The target is ribonuclease HII from Dichelobacter nodosus.

Target sequence: MIAGVDEAGRGAWIGNVVAAAVILPNDYDLPDLTDSKKLSAAKRERLCAAIYEQAIAVACAWCSPEEIDQLNIHYATLCAMKKAVITLKVAPTEVLIDGKFAPELPFPTRTIIGGDALEPAISAASIVAKVTRDKQMIALDALYPDYGFAAHKGYGTQKHQQALRQFGVLPLHRRSYAPIAALLKNNKK

Starting binder: MKELAERLGMSENDVLAKFVNEYPEAFFVFYDKHRGKYSDREIVEMFFEEDIGEEKLRELLKQ

Predicted structure:
Amino acid sequence: MIAGVDEAGRGAWIGNVVAAAVILPNDYDLPDLTDSKKLSAAKRERLCAAIYEQAIAVACAWCSPEEIDQLNIHYATLCAMKKAVITLKVAPTEVLIDGKFAPELPFPTRTIIGGDALEPAISAASIVAKVTRDKQMIALDALYPDYGFAAHKGYGTQKHQQALRQFGVLPLHRRSYAPIAALLKNNKK
Amino acid sequence: MKELAERLGMSENDVLAKFVNEYPEAFFVFYDKHRGKYSDREIVEMFFEEDIGEEKLRELLKQ
């Protein structure tokens, strides 16, 4: 029972960092998984649905903007990854973590640099984390339509920067991120 | 909803955003069920009204 783990949203200026943990069966049929880098949003959503249908277990967890500000993004990401693994309904026998660093886990654990391209379970986790977080950004776009969240997913595009200058910092913005912190200091002047 | 927002010192949109942010997977499932039938805004409002209500949100905010 191998669990793959990945996150989404480390670089975004707003919202959660989301982690997912996925255990795949030996006989899964997910052909788009090998070329997942360039999937359209619609194909990514269909792949995510197929992962939920075929996986032995799937779990998501996250850290809020407040937790990111308190811990920093590095430790908040590890915390989200740990929570995702602990939430799995099936105990893994080994955990494969995308990247260089792993949280402390009660299971044998390995880190795999570029693991989303190398390990099917990590690739599946990357899709689940991405789709889950993108839906939160669609909700934010509906609530705050002038920021462009549906398109940029909270990342620091020119549209996001322009909206921040015109309409301000929102409660879910990551206040510790340099561009947000700079705006908060300038508004005090 | 309006009363809760006033008690928290938040706009209604801020309350809804915080609620969705606390339930990413539940919102994902709910959104997919209702997309195409309702606007994104309506889905967010329905998710709050049907799924958690004021008491659960207060607990999440540790009031």

The structures and binding outcomes described here are all computed predictions, with no experimental measurements behind them.

## Round 1: V20L

Val20, in the binder's second helix, packed against the target's Ala139 and made a backbone hydrogen bond with its Gln136. Given V20L, predicted binding dropped sharply. The variant could not be placed on the target with confidence. Leucine reaches farther than valine, and there may have been no room for it against the target helix. The starting design remained the template, the best design so far.

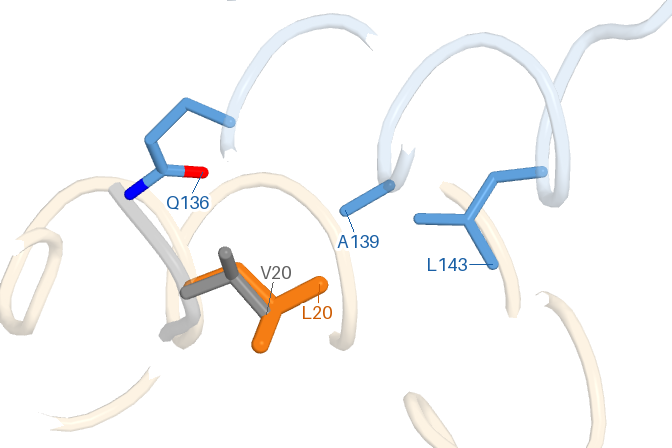
V20L near the target's Gln136, Ala139 and Leu143, with the old side chain in gray, the new one in orange and target residues in blue. The close-ups each come from a single predicted structure, whose polar contacts are dashed; the description keeps to bonds found in a majority of the models.

## Round 2: P24K

Pro24, in the binder's third helix, rested on the target's Trp62 and Gln136. Carrying P24K, the binder was predicted to bind far worse than the template, and no reliable complex emerged. Proline offers a compact, rigid ring to an aromatic neighbor, and a flexible, charged lysine was probably a poor stand-in.

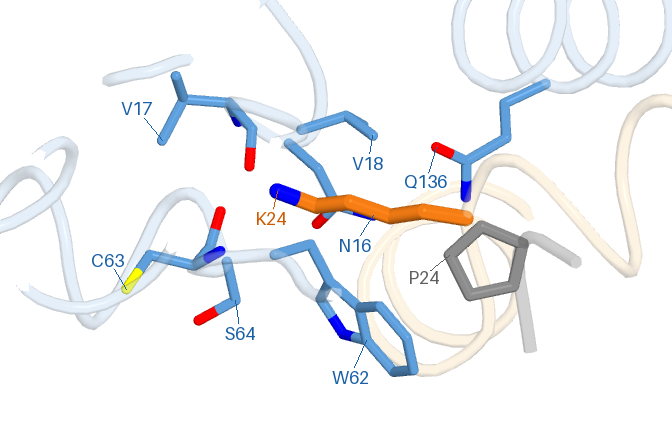
P24K overlaid on the template's pose, near the target's Asn16, Trp62 and Gln136.

## Round 3: N21K

The binder's Asn21 hydrogen-bonded with the target's Asn16, made backbone hydrogen bonds with Asn16 and Gln136, and packed on Leu172. Under N21K, modelled binding was much worse. The binder's position became uncertain, perhaps because a charged group is costly to bury beside a leucine.

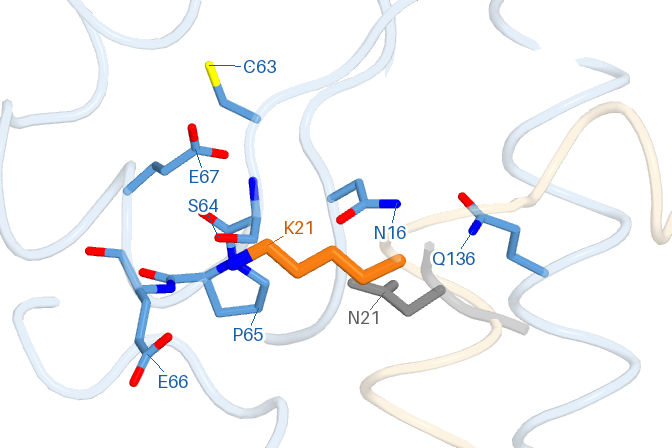
N21K overlaid on the template's pose, near the target's Asn16, Pro65 and Gln136.

## Round 4: K18L

Lys18, in the binder's second helix, only grazed the target's Leu172. K18L appeared highly detrimental to predicted binding, leaving no dependable model of the complex. So faint an original contact does not explain so large a loss.

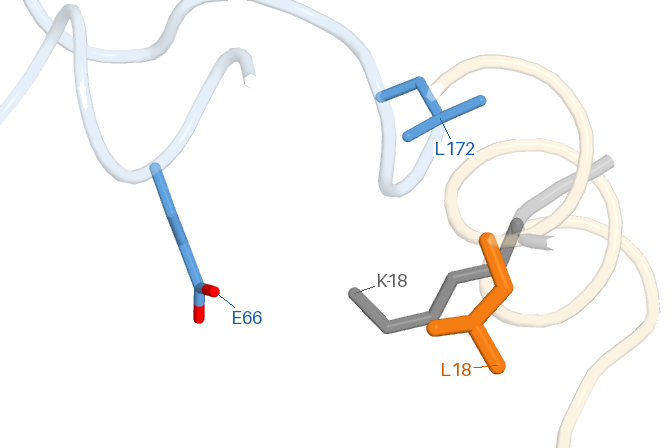
K18L overlaid on the template's pose, beside the target's Glu66 and Leu172.

## Round 5: P24M

This substitution put methionine in place of the binder's proline against the target's Trp62 and Gln136. Computed binding fell steeply with P24M, and the binder found no convincing placement. Methionine is uncharged, so lysine's charge was unlikely to be the whole problem in round 2. Proline's shape, or its restraint on the backbone, seemed more important.

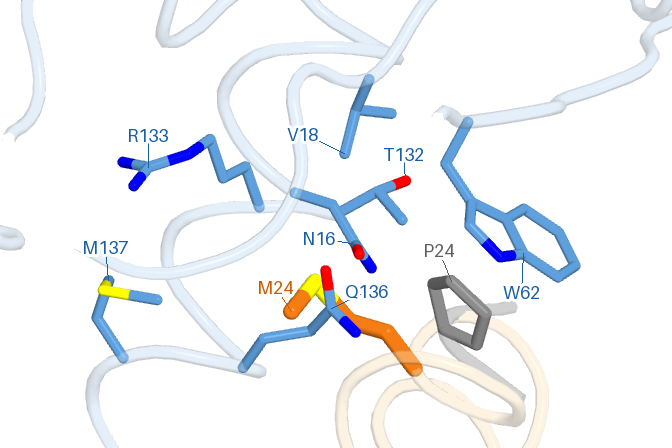
P24M overlaid on the template's pose, near the target's Trp62, Thr132 and Gln136.

## Round 6: Y31S

Tyr31, farther along the binder's third helix, lay against the target's Lys135 and Ile138. With Y31S, the binder was expected to bind far more weakly than the template. No trustworthy pose was found. Serine keeps a hydroxyl but lacks the broad ring, which probably covered the isoleucine and the hydrocarbon stem of the lysine.

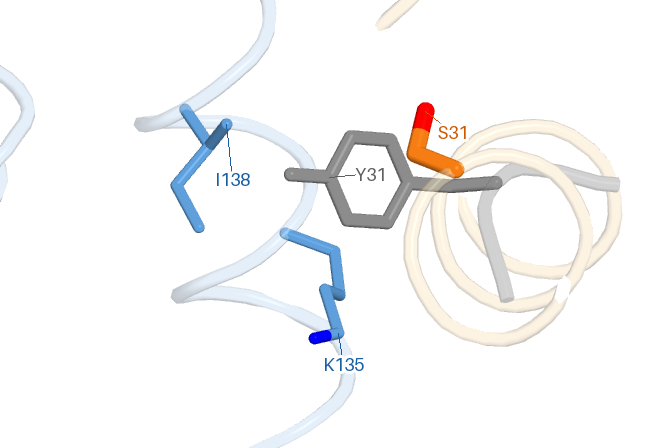
Y31S overlaid on the template's pose, beside the target's Lys135 and Ile138.

## Round 7: D14E

Asp14, in the binder's second helix, hydrogen-bonded with the target's Tyr144, including a bond involving backbone, and packed on Pro171. Under D14E, predicted binding was far worse, with no well-defined complex. The charge was unchanged, so glutamate's extra methylene may have carried the carboxylate past its partner or crowded the proline.

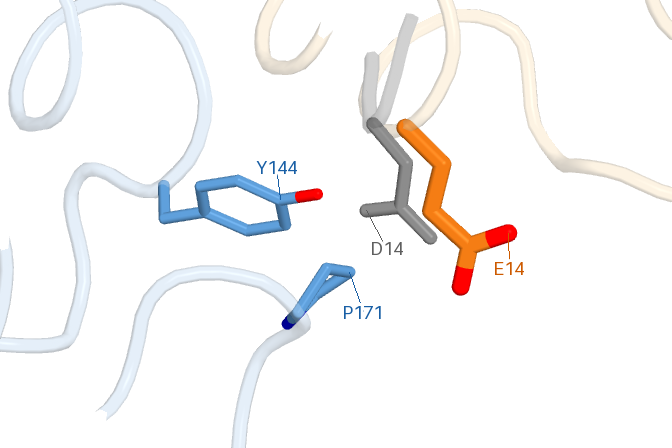
D14E beside the target's Tyr144 and Pro171.

## Round 8: N13P

The binder's Asn13 packed on the target's Leu143 and Tyr144, hydrogen-bonded to the backbone of Leu143 and made a backbone hydrogen bond with Tyr144. N13P appeared very damaging to modelled binding, and the docking became unreliable. Proline has neither a side-chain amide nor a backbone NH, so it likely could not sustain this network.

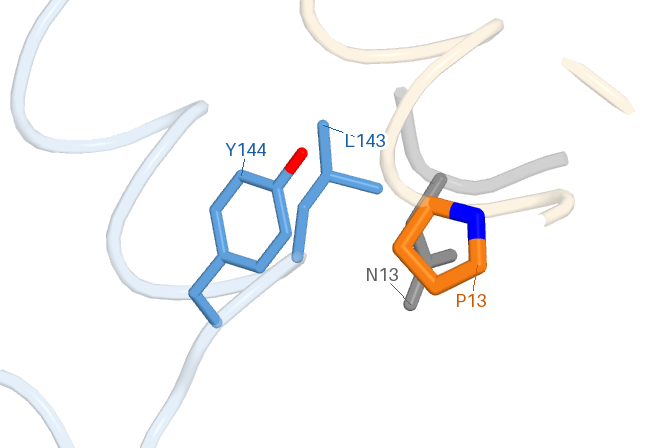
N13P beside the target's Leu143 and Tyr144.

## Round 9: L16M

Leu16, in the binder's second helix, packed on the target's Leu143. Given L16M, predicted binding dropped.

Met16 still touched Leu143, but contacts shifted in the binder's third helix. Phe28 gained the target's Gln136 and lost Tyr52, while Phe27 lost its packing on Lys135. The binder's Arg35 also moved away from the like charge of Lys135. Branched leucine may have seated the binder better than flexible methionine did.

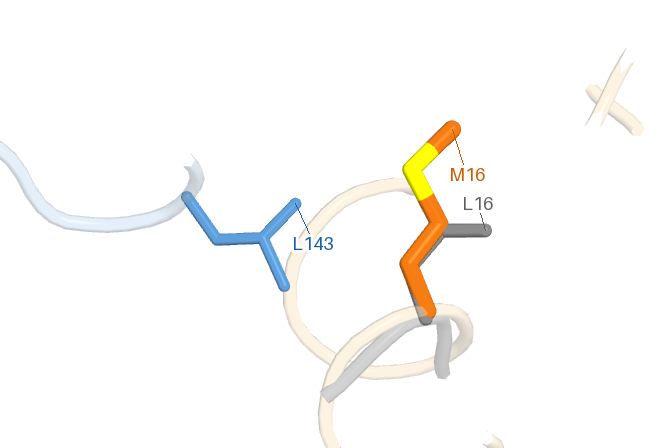
L16M beside the target's Leu143.

## Round 10: L57M

Leu57, in the binder's fifth helix, had no lasting contact with the target. Carrying L57M, the binder was predicted to bind better than the template. Met57 made no lasting contact either, so the interface does not explain the gain, though a change in the binder's own packing is possible. This variant became the template.

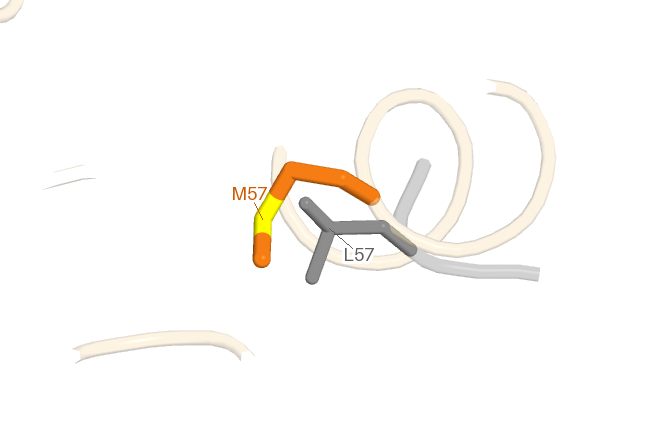
L57M, with no target residue close enough to be drawn.

## Round 11: N21M

In the new template, the binder's Asn21 still hydrogen-bonded with the target's Asn16 and packed on Leu172. Under N21M, computed binding was essentially unaffected.

Met21 made backbone hydrogen bonds with Asn16 and Gln136 and packed against both, as well as Leu140 and Leu172. The binder's Val20 also gained packing on the target's Gln136, and its Glu25 on Cys60. Added packing plausibly offset the lost side-chain hydrogen bond, which fits the idea that charge was the trouble with lysine here. The template kept Asn21.

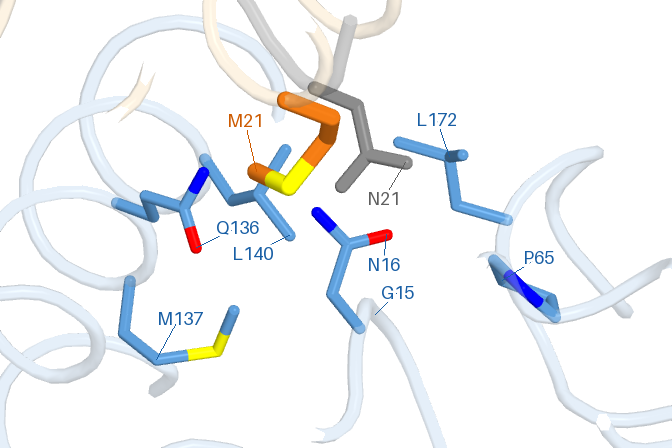
N21M among the target's Asn16, Gln136, Leu140 and Leu172.

## Round 12: E25W

Glu25, in the binder's third helix, brushed lightly against the target's Tyr52, Cys60 and Trp62. E25W appeared strongly detrimental to predicted binding, and the model could not settle on a complex. Aromatic neighbors might seem to suit tryptophan, but its rigid double ring may have been too bulky to fit among them.

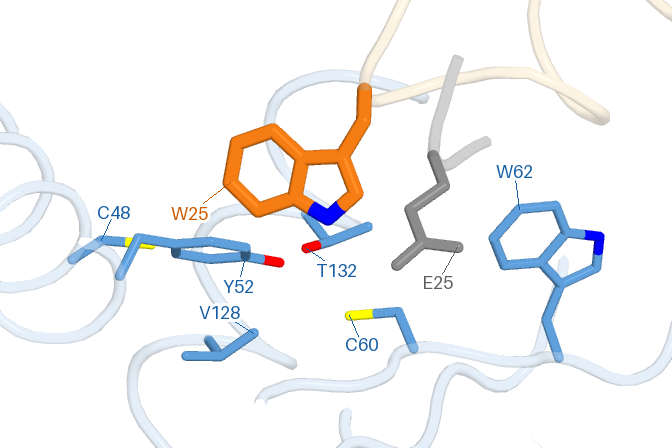
E25W near the target's Tyr52, Cys60 and Trp62.

## Round 13: P24A

Here alanine replaced the binder's Pro24, which still sat on the target's Trp62 and Gln136. Modelled binding, given P24A, fell a long way, and the pose was uncertain. Alanine is unlikely to crowd anything, so excess bulk could not readily explain all the losses at this position. The proline ring itself seemed to be needed.

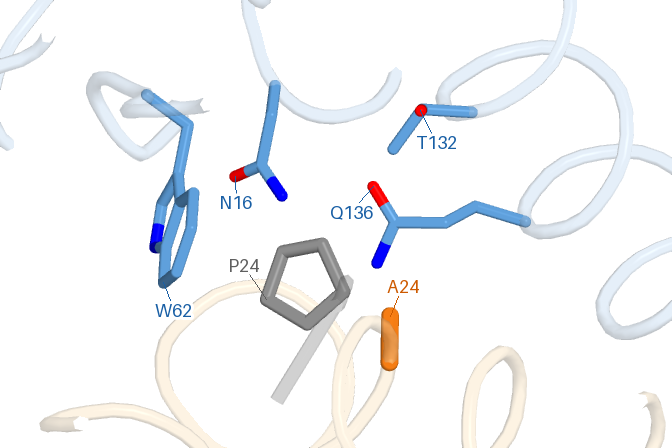
P24A overlaid on the template's pose, near the target's Asn16, Trp62, Thr132 and Gln136.

## Round 14: P24Q

Glutamine offered a neutral, polar side chain where the binder's Pro24 met the target's Trp62 and Gln136. Carrying P24Q, the binder was predicted to bind much worse than the template.

Gln24 kept contact with Trp62 but not with Gln136, and the binder's Val20 lost its backbone hydrogen bond with Gln136 too. This suggests that proline both filled its own site and helped position the preceding helix.

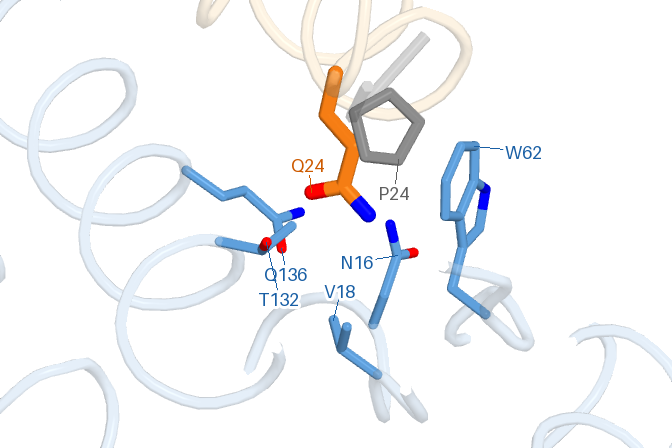
P24Q near the target's Asn16, Trp62, Thr132 and Gln136.

## Round 15: D40V

Asp40, in the binder's fourth helix, packed on the target's Ile138. Under D40V, expected binding stayed about level.

Val40 touched both Ile138 and Ala142, and the binder's Asp32 no longer sat close to the like charge of the target's Glu45. Both changes look favorable, yet they brought no clear gain. The position apparently accepts a small side chain, charged or not. The template kept Asp40.

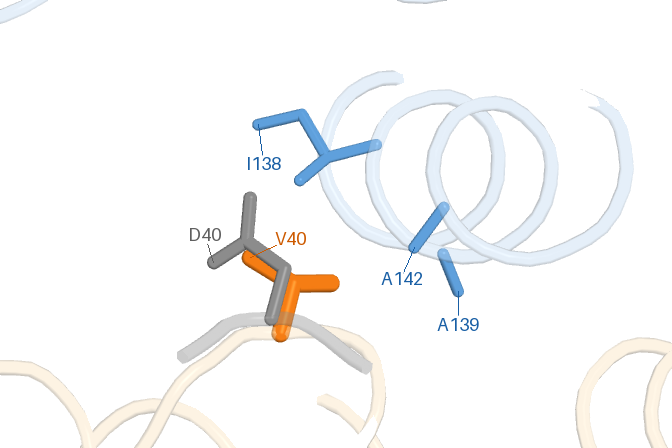
D40V beside the target's Ile138, Ala139 and Ala142.

## Round 16: D40Y

This round put tyrosine where the binder's Asp40 touched the target's Ile138. D40Y appeared severely detrimental to computed binding, with no credible placement on the target. Since valine was tolerated, the lost charge was an unlikely cause. The large ring more probably did not fit against the target helix.

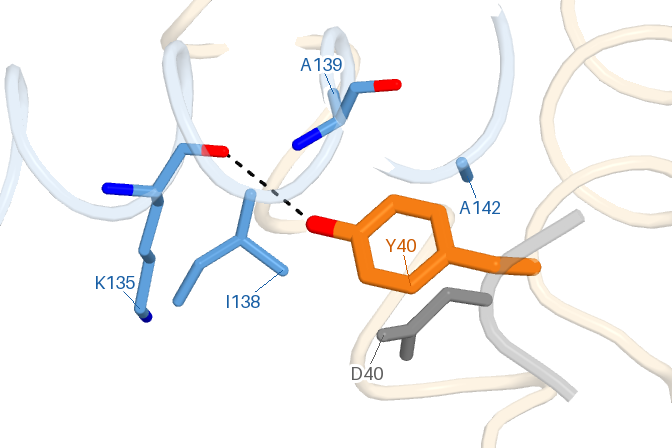
D40Y near the target's Lys135, Ile138, Ala139 and Ala142.

## Round 17: D51N

Asp51, in the binder's fourth helix, made no sustained contact with the target. Given D51N, predicted binding rose.

Asn51 also stayed clear of the target, but the binder's Glu25 now packed on the target's Cys60 and Trp62. Removing a negative charge from an acidic binder may have eased internal repulsion and subtly changed its fit, though the contacts do not establish this. D51N joined L57M in the template.

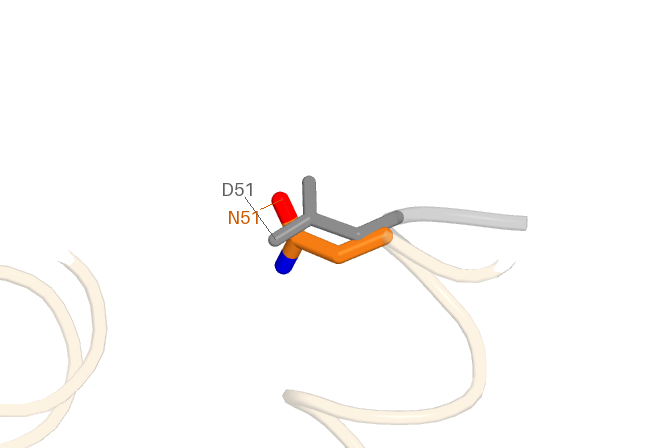
D51N, with no target residue near enough to be shown.

## Round 18: Y31L

Leucine replaced the binder's Tyr31, whose ring lay on the target's Lys135 and Ile138. With Y31L, the binder was expected to bind far worse than the template.

Leu31 touched Lys135 but lost Ile138. The binder's Asn21 also lost its backbone hydrogen bond with the target's Gln136, and its Glu25 slipped off Trp62. Taken with the serine result, this suggests that hydrophobicity alone was insufficient and that tyrosine's reach and flat face mattered.

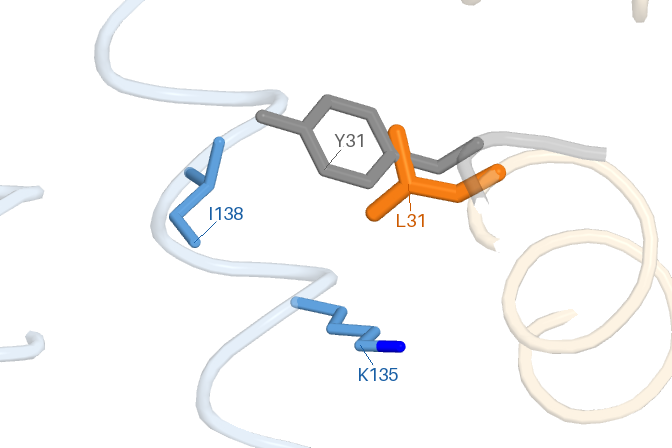
Y31L beside the target's Lys135 and Ile138.

## The final design

The best design was the round 17 template, carrying L57M and D51N. It had a confidently modelled interface and was predicted to bind far better than the starting binder.

Final binder: MKELAERLGMSENDVLAKFVNEYPEAFFVFYDKHRGKYSDREIVEMFFEENIGEEKMRELLKQ

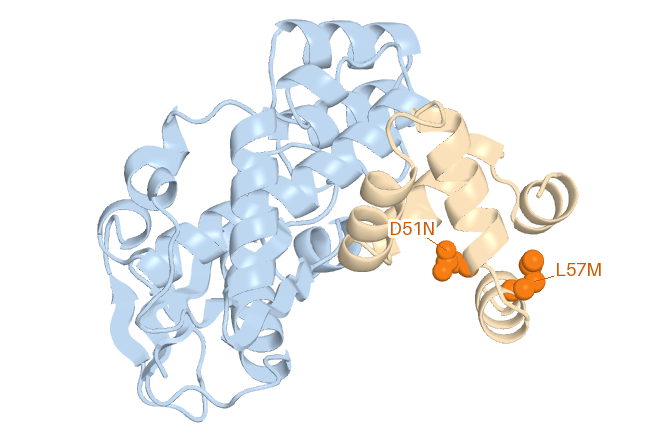
The final complex, with the target in pale blue, the binder in pale orange and the side chains that differ from the start as orange spheres.

## What this target wants from a binder

The predictions favor close packing along the target helix running from Val131 to Leu143. On the binder, that meant a compact valine at 20, leucine at 16 against Leu143, and tyrosine at 31 spanning Lys135 and Ile138. The binder's Phe27, Phe28, Arg41 and Val44 added packing, while its Asp32 and Arg35 formed salt bridges with the target's Lys135 and Glu45, respectively. None of those residues was varied, so their importance rests on the modelled contacts alone.

The predictions also favor proline at binder position 24, against the target's Trp62 and Gln136, and short polar residues, Asn13 and Asp14, by the target's Tyr144. Binder position 21 accepted neutral asparagine or methionine, and position 40 accepted small aspartate or valine.

They argue against replacing the binder's Pro24, shrinking Tyr31, lengthening Asp14 or Val20, or placing large aromatics at 25 or 40. Proline at 13, methionine at 16, leucine at 18 and lysine at 21 were also disfavored. Both predicted gains came from conservative substitutions away from the interface, so the results favor preserving the binding face and exploring modest changes elsewhere in the binder.